The target was a phospholipase from Pseudonocardia, or possibly one domain of it, and the binder was a nanobody of 113 residues.

Target sequence: MVVNAPMEAVPTRDGPRPAVSDGMPHRQIDQQSPTEVAADLVRRVFDALPPGVHAAPSRISVPGARALVLDDDVIAGPPAAFLIGREYAHVHPAPDHSLHLTLPPDAADRVVAAGWAEPHPAVTSGHAPAGAVMVYAPRTTAEVDVVLGLLDLSYRHATTPEPEVAP

Starting nanobody: QVQLVESGGGLVQPGRSLRLSCAASGYTVRYGLWAWYRQAPGKQRELVASIGFLGSTKYADSVKGRFTISRDNGKNTVYLQMNSLKPEDTAVYYCNVLRGRYWGQGTQVTVSS

Folding the sequences together gives this model.
Amino acid sequence: MVVNAPMEAVPTRDGPRPAVSDGMPHRQIDQQSPTEVAADLVRRVFDALPPGVHAAPSRISVPGARALVLDDDVIAGPPAAFLIGREYAHVHPAPDHSLHLTLPPDAADRVVAAGWAEPHPAVTSGHAPAGAVMVYAPRTTAEVDVVLGLLDLSYRHATTPEPEVAP
Amino acid sequence: QVQLVESGGGLVQPGRSLRLSCAASGYTVRYGLWAWYRQAPGKQRELVASIGFLGSTKYADSVKGRFTISRDNGKNTVYLQMNSLKPEDTAVYYCNVLRGRYWGQGTQVTVSS
């Protein structure tokens, strides 16, 4: 039996959820990052990419969205860890600065409940994996720390192979 | 400037325990994705355990139930408790934080009669 360590509490995001677009493209339309915070986010995401990851234009998001993509030679996690192909996350361009990323579904539920994210609208239609979320743009450098923590968990999800299931 | 310093390795008999420590400076342990890796002679470096900002952990199958990764945010330190050590656990153990691209110097663990 796997012993479950108690998970640390997710800090609660202050204030009301941001407004988002009614459909695709799925965008955050208020409470967006101040210029300096957005620059800090982009720098910290893209200047220190995880091992086996490269940046590319997103294959499925708006022009200017920058994706985090597993290199071809990395053993990938389950298909549910990806938005498309080997793209497990992307960052939306100004003025949005929210992110789409994948988490294990139970982690996604906790993060949504704590106010940091909402389910990707394609989840209910079955066109996105159950743990796909939009993470809201950080409003402060302290919130950048939370967003990076979530992005790094998405990376772990994308690089953790599932055991093979025998037929 | 990020520095990671591993300690706690040593020579032990099979069945004994060790606790490895990774003291971090210049990086806040709470927010990182922390991992312990090991590398035995002639082998590739392998992931042993990781702990994420939400507290969730993952373990290599070969160490599940014997090893526990943890952290003390107040001491800014990550730990690996290693129980029921086996000769196949012999390796240099390294801690790592995902975003820092920083590795410690490693600490040798040798399990031998």

The site on the target centred on a helical stretch from Ala142 to Arg156, where hydrophobic side chains lay among Asp145, Asp152 and Arg156. It was bordered by a loop from Met7 to Pro11, the segment from Arg44 to Pro51, and the region from Ala107 to Trp116. Residues are numbered sequentially along each chain, without an antibody numbering scheme. Every structure, and every gain, loss or neutral effect, was a computational estimate rather than a measurement. Each new design was made from, and compared with, the best so far, here called the working design.

When glycine in place of Leu98 and phenylalanine in place of Arg99 were introduced into CDR3 of the starting nanobody, predicted binding improved. Leu98 had rested against the target's Pro50, Asp152 and Tyr155, whereas glycine only grazed Asp152. Arg99 had formed a salt bridge with the target's Asp152 and hydrogen bonds to the backbone of Arg44, Val45 and Ala48; phenylalanine instead lay against Asp152, Tyr155 and Arg156. Elsewhere, the nanobody's Tyr27 and Thr28 engaged the target's Asp145, while its Ser50 lost a hydrogen bond to Arg156. The ring may have taken over surface vacated by the leucine, but neither mutation could be credited alone. Both entered the working design.

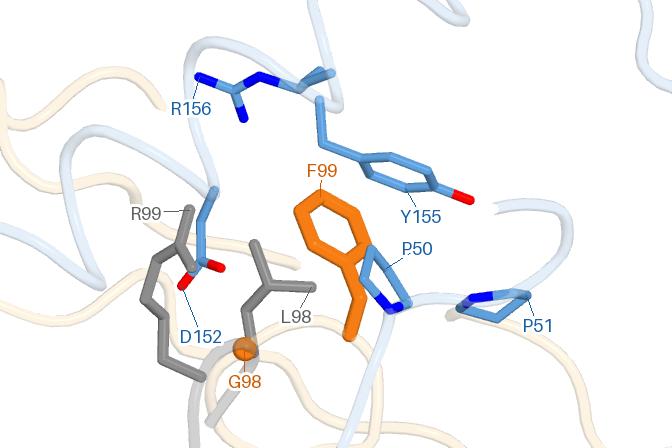
Gly98 and Phe99 near the target's Pro50, Asp152, Tyr155 and Arg156, with the old binder laid onto the new pose; old side chains are gray, new ones orange and target residues blue. Only one of the repeated predictions is pictured each time, with dashes for its possible hydrogen bonds; the discussion ignores those that don't recur across predictions.

Carrying leucine in place of Phe99, the modelled complex appeared far less stable than that of the working design. No reliable binding arrangement emerged. Leucine is also hydrophobic, but it probably could not reproduce the broad, flat face that phenylalanine presented to the target's Tyr155 and Arg156. Phe99 was retained.

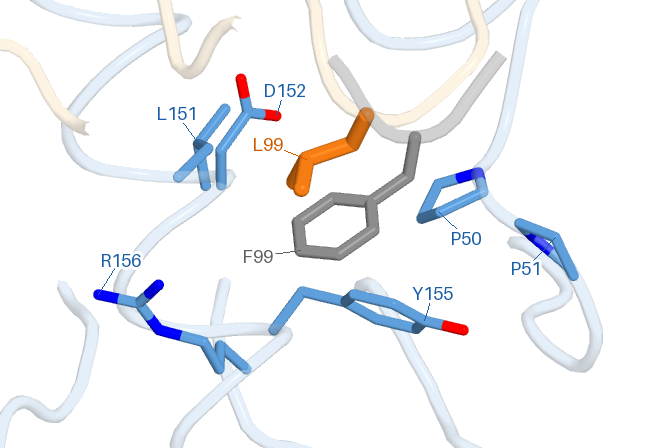
Leucine in place of Phe99, laid onto the earlier pose near the target's Asp152, Tyr155 and Arg156.

The design with glutamine in place of Leu54, in CDR2, showed a large loss in predicted affinity. The leucine had sat among the target's Val10, Ala107, Val111 and Leu153, and without it the nanobody could not be placed with confidence. A polar amide would be expected to fare poorly among side chains that offer no hydrogen-bonding partners. The mutation was discarded.

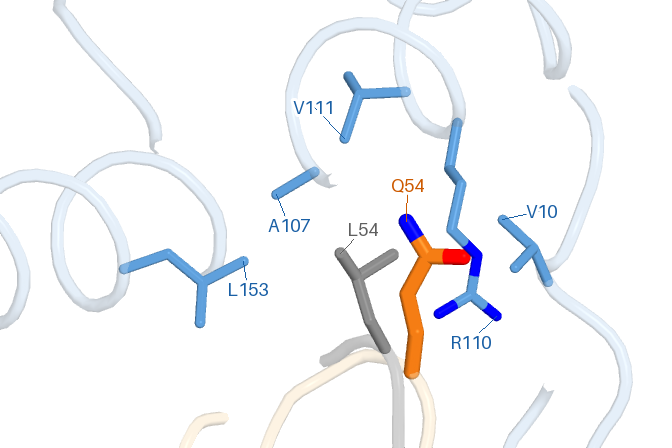
Glutamine in place of Leu54, laid onto the earlier pose among the target's Val10, Ala107, Val111 and Leu153.

When leucine in place of Tyr27, in CDR1, was introduced together with tryptophan in place of Phe99, predicted binding declined sharply. Tyr27 had leaned on the target's Asp145, and Phe99 on the helix further along, but the new complex was too uncertain to interpret. Tryptophan may have been too bulky, or the loss of the tyrosine ring may have been responsible. Neither was kept.

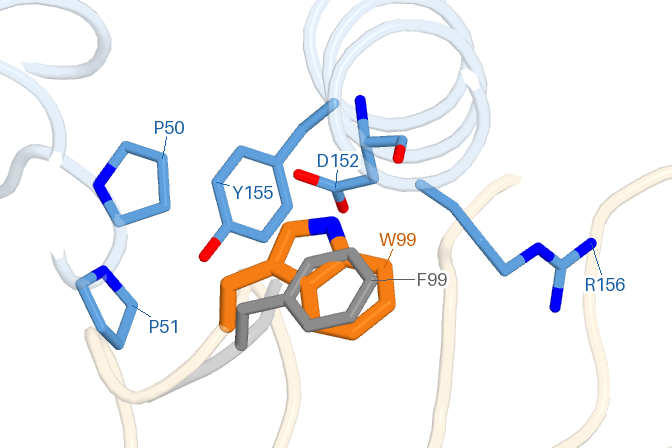
Tryptophan in place of Phe99, laid onto the earlier pose near the target's Asp152, Tyr155 and Arg156.

Carrying methionine in place of Leu54 and leucine in place of Ser56, the complex was predicted to be much less stable. It had no dependable geometry. Methionine preserved the hydrophobic character of position 54 but not its branched shape, while leucine could not replace the hydrogen bond from Ser56 to the target's Arg156. Either CDR2 change might have explained the loss, and both were dropped.

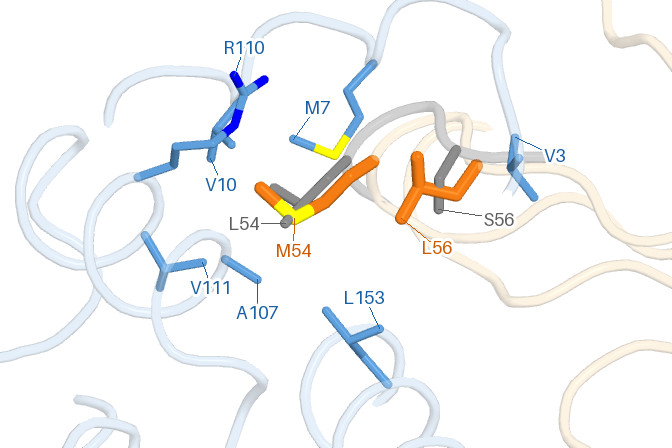
Methionine in place of Leu54 and leucine in place of Ser56, with the target's Val10, Ala107, Val111 and Leu153.

Leucine in place of Gly55, combined with leucine in place of Phe99, gave a large loss in computed affinity. Gly55 had only brushed the target's Ala5 and Glu8, whereas Leu55 reached Leu153 and Arg156. Leu99 still met the target's Asp152 and Tyr155 but no longer Arg156. The nanobody's Phe53 also drew away from Pro11 and Val146, and its Leu54 from Ala107. Since Leu99 had already fared badly alone, the effect of Leu55 remained unclear, and the pair was set aside.

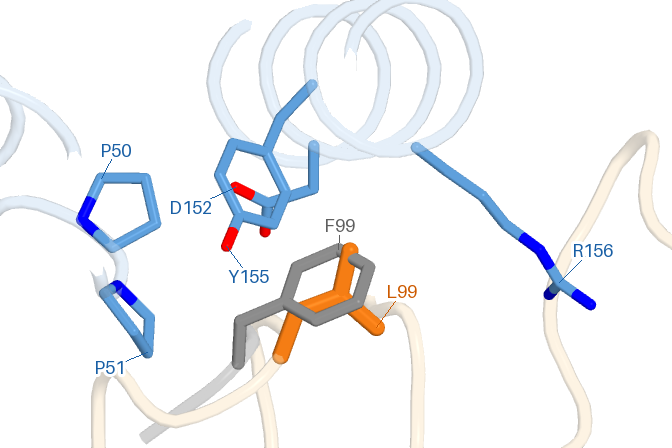
Leucine in place of Phe99 beside the target's Asp152, Tyr155 and Arg156.

When threonine in place of Arg30 was introduced into CDR1, predicted binding declined. Arginine had extended along the target's Glu8 and Pro11, but threonine reached only Pro11. The nanobody's Asn73 also lost its hydrogen bond to Glu8, although its Leu54 gained a backbone hydrogen bond with the target's Arg110. A long, positive side chain apparently suited this acidic loop better, and Arg30 stayed.

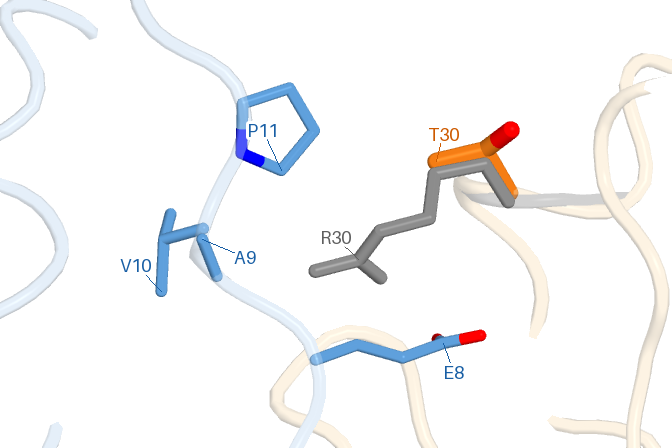
Threonine in place of Arg30 beside the target's loop from Glu8 to Pro11.

Carrying aspartate in place of Ser56, the modelled complex appeared far more stable. The serine's hydrogen bond to the target's Arg156 became a salt bridge. Nearby, the nanobody's Phe53 exchanged contact with Leu153 for contact with Trp116, and the backbone of its Leu54 formed a hydrogen bond with Arg110. This single mutation accounted for the gain, plausibly by placing a complementary charge where a short polar side chain already met the arginine. Asp56 joined Gly98 and Phe99 in the working design.

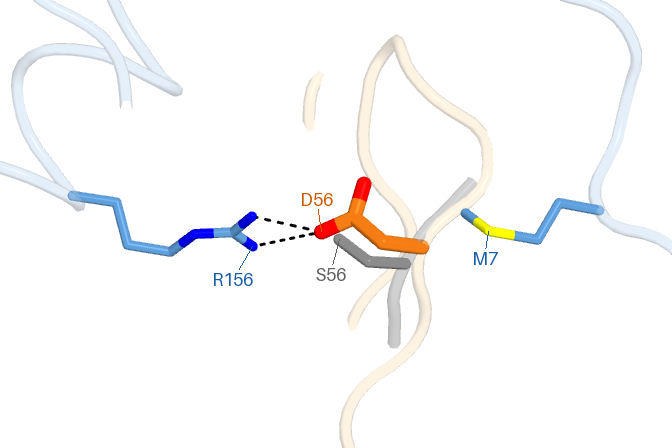
Aspartate in place of Ser56, with the target's Met7 and Arg156.

The design with arginine in place of Tyr27 suffered a large loss in predicted affinity. The tyrosine had lain against the target's Asp145, which might have seemed a natural partner for arginine, yet no credible complex was obtained. The ring's packing, or its support of the CDR1 loop, may have mattered more than charge pairing. Tyr27 was preserved.

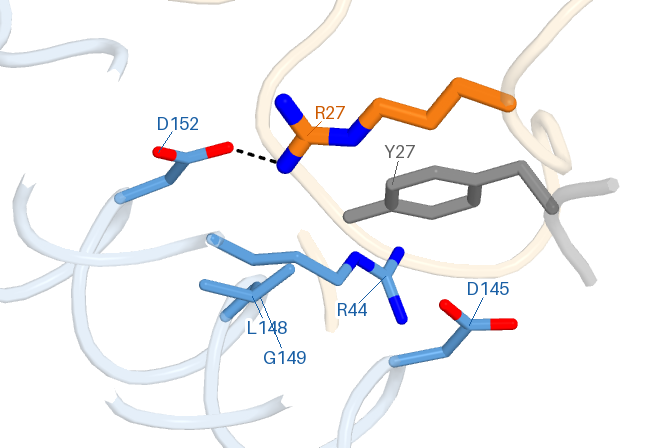
Arginine in place of Tyr27 near the target's Arg44, Asp145 and Leu148.

When aspartate in place of Arg30 was introduced, predicted binding fell steeply. In this working design, the arginine had contacted the target's Glu8 and Pro11 and donated a hydrogen bond to the backbone of Ala9. Aspartate kept only a glancing contact with Pro11. Short and unable to donate that bond, it also brought a negative charge near Glu8, which may explain why it was more damaging than threonine had been. It was rejected.

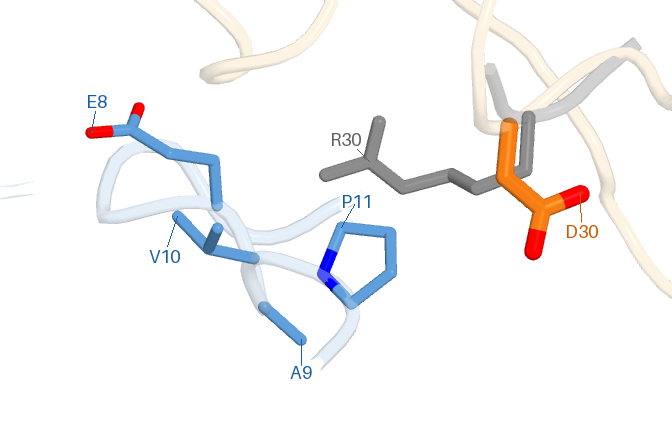
Aspartate in place of Arg30 beside the target's Glu8, Ala9 and Pro11.

Carrying histidine in place of Ile51, the complex was computed to be much less stable. This CDR2 isoleucine had scarcely reached the target's Glu8, and histidine made no persistent contact. However, the nanobody's Phe53 lost contact with Trp116, its Leu54 lost the hydrogen bond with Arg110, and its framework Arg71 no longer packed against Glu8. These indirect losses suggested that Ile51 held CDR2 in position, and it was left unchanged.

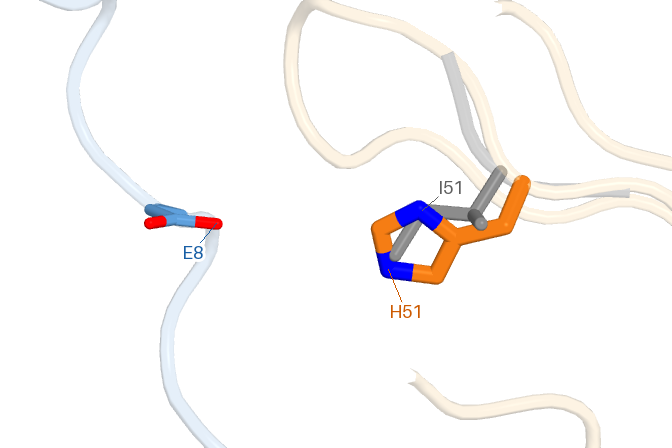
Histidine in place of Ile51, with the target's Glu8.

Arginine in place of Gly98 produced a large loss in predicted affinity. Where glycine had made almost no contact, arginine formed a salt bridge with the target's Asp152, lay against Leu148 and hydrogen-bonded to the backbone of Arg44. Those partners already served the nanobody's Arg101, which lost its hydrogen bonds to the backbone of Arg44 and Ala48, while its Phe53 again left Trp116. The new arginine seemed to compete with an existing one instead of adding to the interface, so Gly98 remained.

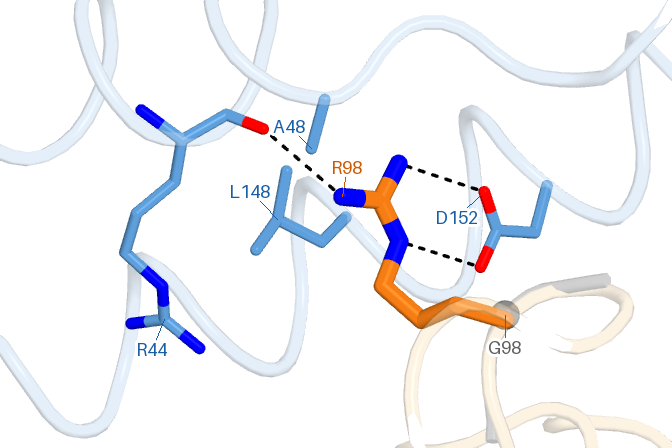
Arginine in place of Gly98 among the target's Arg44, Ala48, Leu148 and Asp152.

When phenylalanine in place of Arg30 was introduced, predicted binding weakened greatly. The ring rested on the target's Pro11, but the contact with Glu8 and the hydrogen bond to Ala9 disappeared, as did the bond from the nanobody's Arg101 to the target's Arg44. Bulk alone apparently could not substitute for arginine's reach and hydrogen bonding, and the mutation was abandoned.

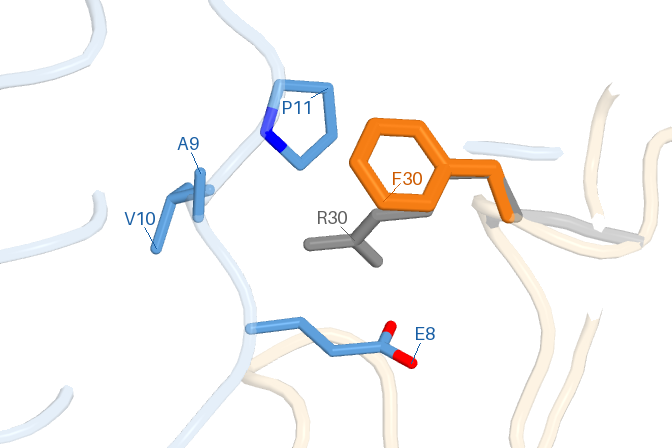
Phenylalanine in place of Arg30 beside the target's Glu8, Ala9 and Pro11.

Carrying arginine in place of Tyr27 and phenylalanine in place of Ile51, the modelled complex appeared far less stable. Its arrangement was uncertain, leaving nothing to compare with the former contacts at the target's Asp145 and Glu8. Arg27 had been harmful alone, so the result showed only that Phe51 did not rescue it. Neither was adopted.

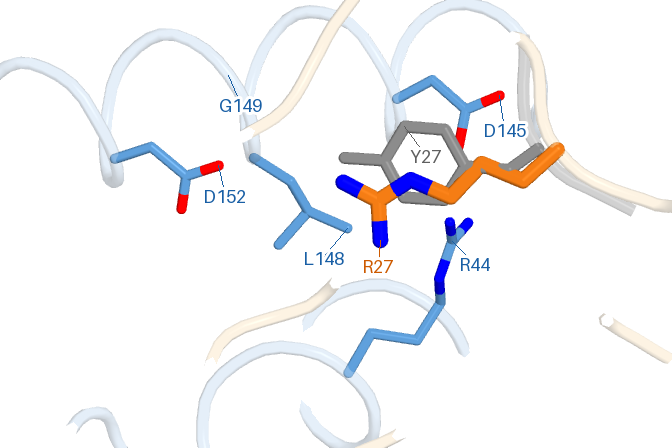
Arginine in place of Tyr27 near the target's Asp145, Leu148 and Gly149.

The design with asparagine in place of Ile51 and tyrosine in place of Phe99 showed a large loss in computed affinity. No well-defined complex resulted. Asparagine may have weakened the hydrophobic support of CDR2, or the tyrosine hydroxyl may have fitted poorly beside the target's Tyr155 and Arg156. The two effects could not be separated, and the working design stood.

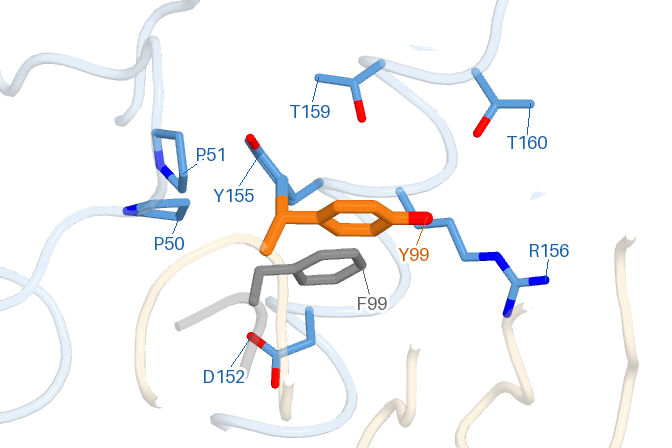
Tyrosine in place of Phe99 near the target's Tyr155, Arg156, Thr159 and Thr160.

When arginine in place of Leu33, in CDR1, and alanine in place of Gly98 were introduced, predicted binding dropped sharply. Leu33 had covered the target's Asp152 and Leu153, and the altered nanobody found no convincing position. Arginine could in principle have paired with Asp152, but it would also have put a charge near Leu153 and Arg156; alanine may separately have constrained CDR3. Both were discarded.

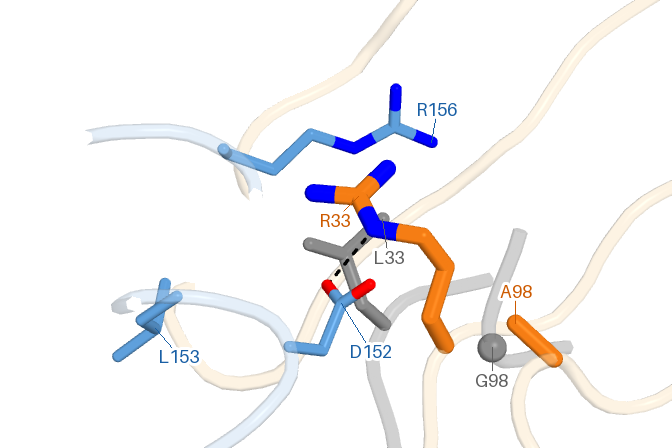
Arginine in place of Leu33 and alanine in place of Gly98, with the target's Asp152, Leu153 and Arg156.

Carrying serine in place of Gly55 and histidine in place of Arg101, the modelled complex appeared about as stable as that of the working design. Glycine had only skimmed the target's Met7 and Glu8, whereas serine hydrogen-bonded to Glu8. In CDR3, histidine merely rested on the target's Ala48, giving up the arginine's salt bridge with Asp152, contact with Leu148 and hydrogen bonds to the backbone of Arg44 and Ala48. The nanobody's Tyr27 gained a hydrogen bond to the backbone of Asp145, and its Tyr31 reached Ala142. Gains and losses may have cancelled, and the pair was not carried forward.

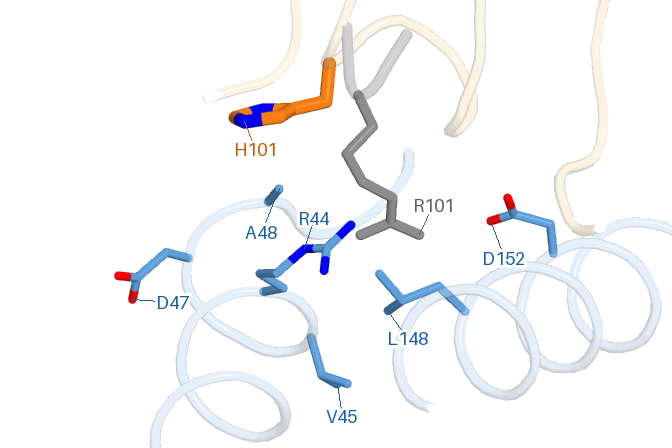
Histidine in place of Arg101 near the target's Arg44, Ala48, Leu148 and Asp152.

The best design overall therefore carried Asp56, Gly98 and Phe99. It was predicted to bind far better than the starting nanobody, through a confidently modelled interface.

Final nanobody: QVQLVESGGGLVQPGRSLRLSCAASGYTVRYGLWAWYRQAPGKQRELVASIGFLGDTKYADSVKGRFTISRDNGKNTVYLQMNSLKPEDTAVYYCNVGFGRYWGQGTQVTVSS

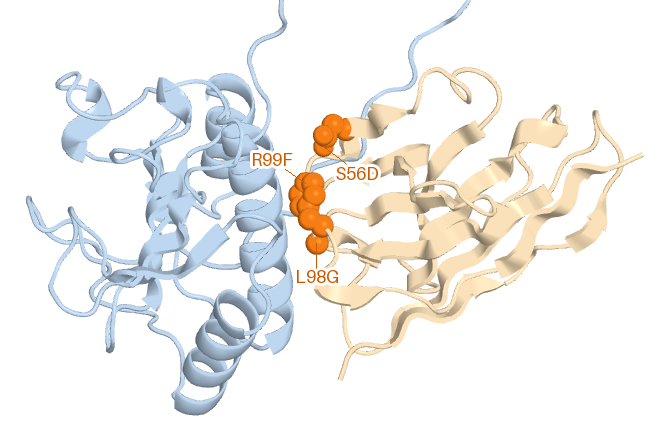
The whole final complex, with the target pale blue, the nanobody pale orange and side chains that differ from the start as orange spheres.

The predictions favored a binder with a hydrophobic centre and well-placed charges around it. At the centre, the nanobody's Phe53 met the target's Pro11, Trp116, Val146 and Leu150, its Leu54 met Val10, Ala107 and Leu153, and its Leu33 covered Asp152 and Leu153. The target's Arg156 was best served by an acidic residue at position 56 and a phenylalanine at 99, which also lay against Tyr155. The target's Glu8 loop favored arginine at 30, alongside the salt bridge from the nanobody's Arg71, while its Asp145 was engaged by Tyr27, Thr28 and Tyr31. The nanobody's Arg101 paired with Asp152, although it could be replaced without a net predicted loss when Ser55 was also present.

The predictions argued against a polar residue at 54, leucine at 99, and short, acidic or aromatic replacements at 30. They also favored keeping isoleucine at 51 and glycine at 98, despite how little either touched the target. Added charge was predicted to help where it strengthened an existing polar contact, as at 56, and to harm where it displaced a packed ring, as at 27, or competed for an occupied partner, as at 98.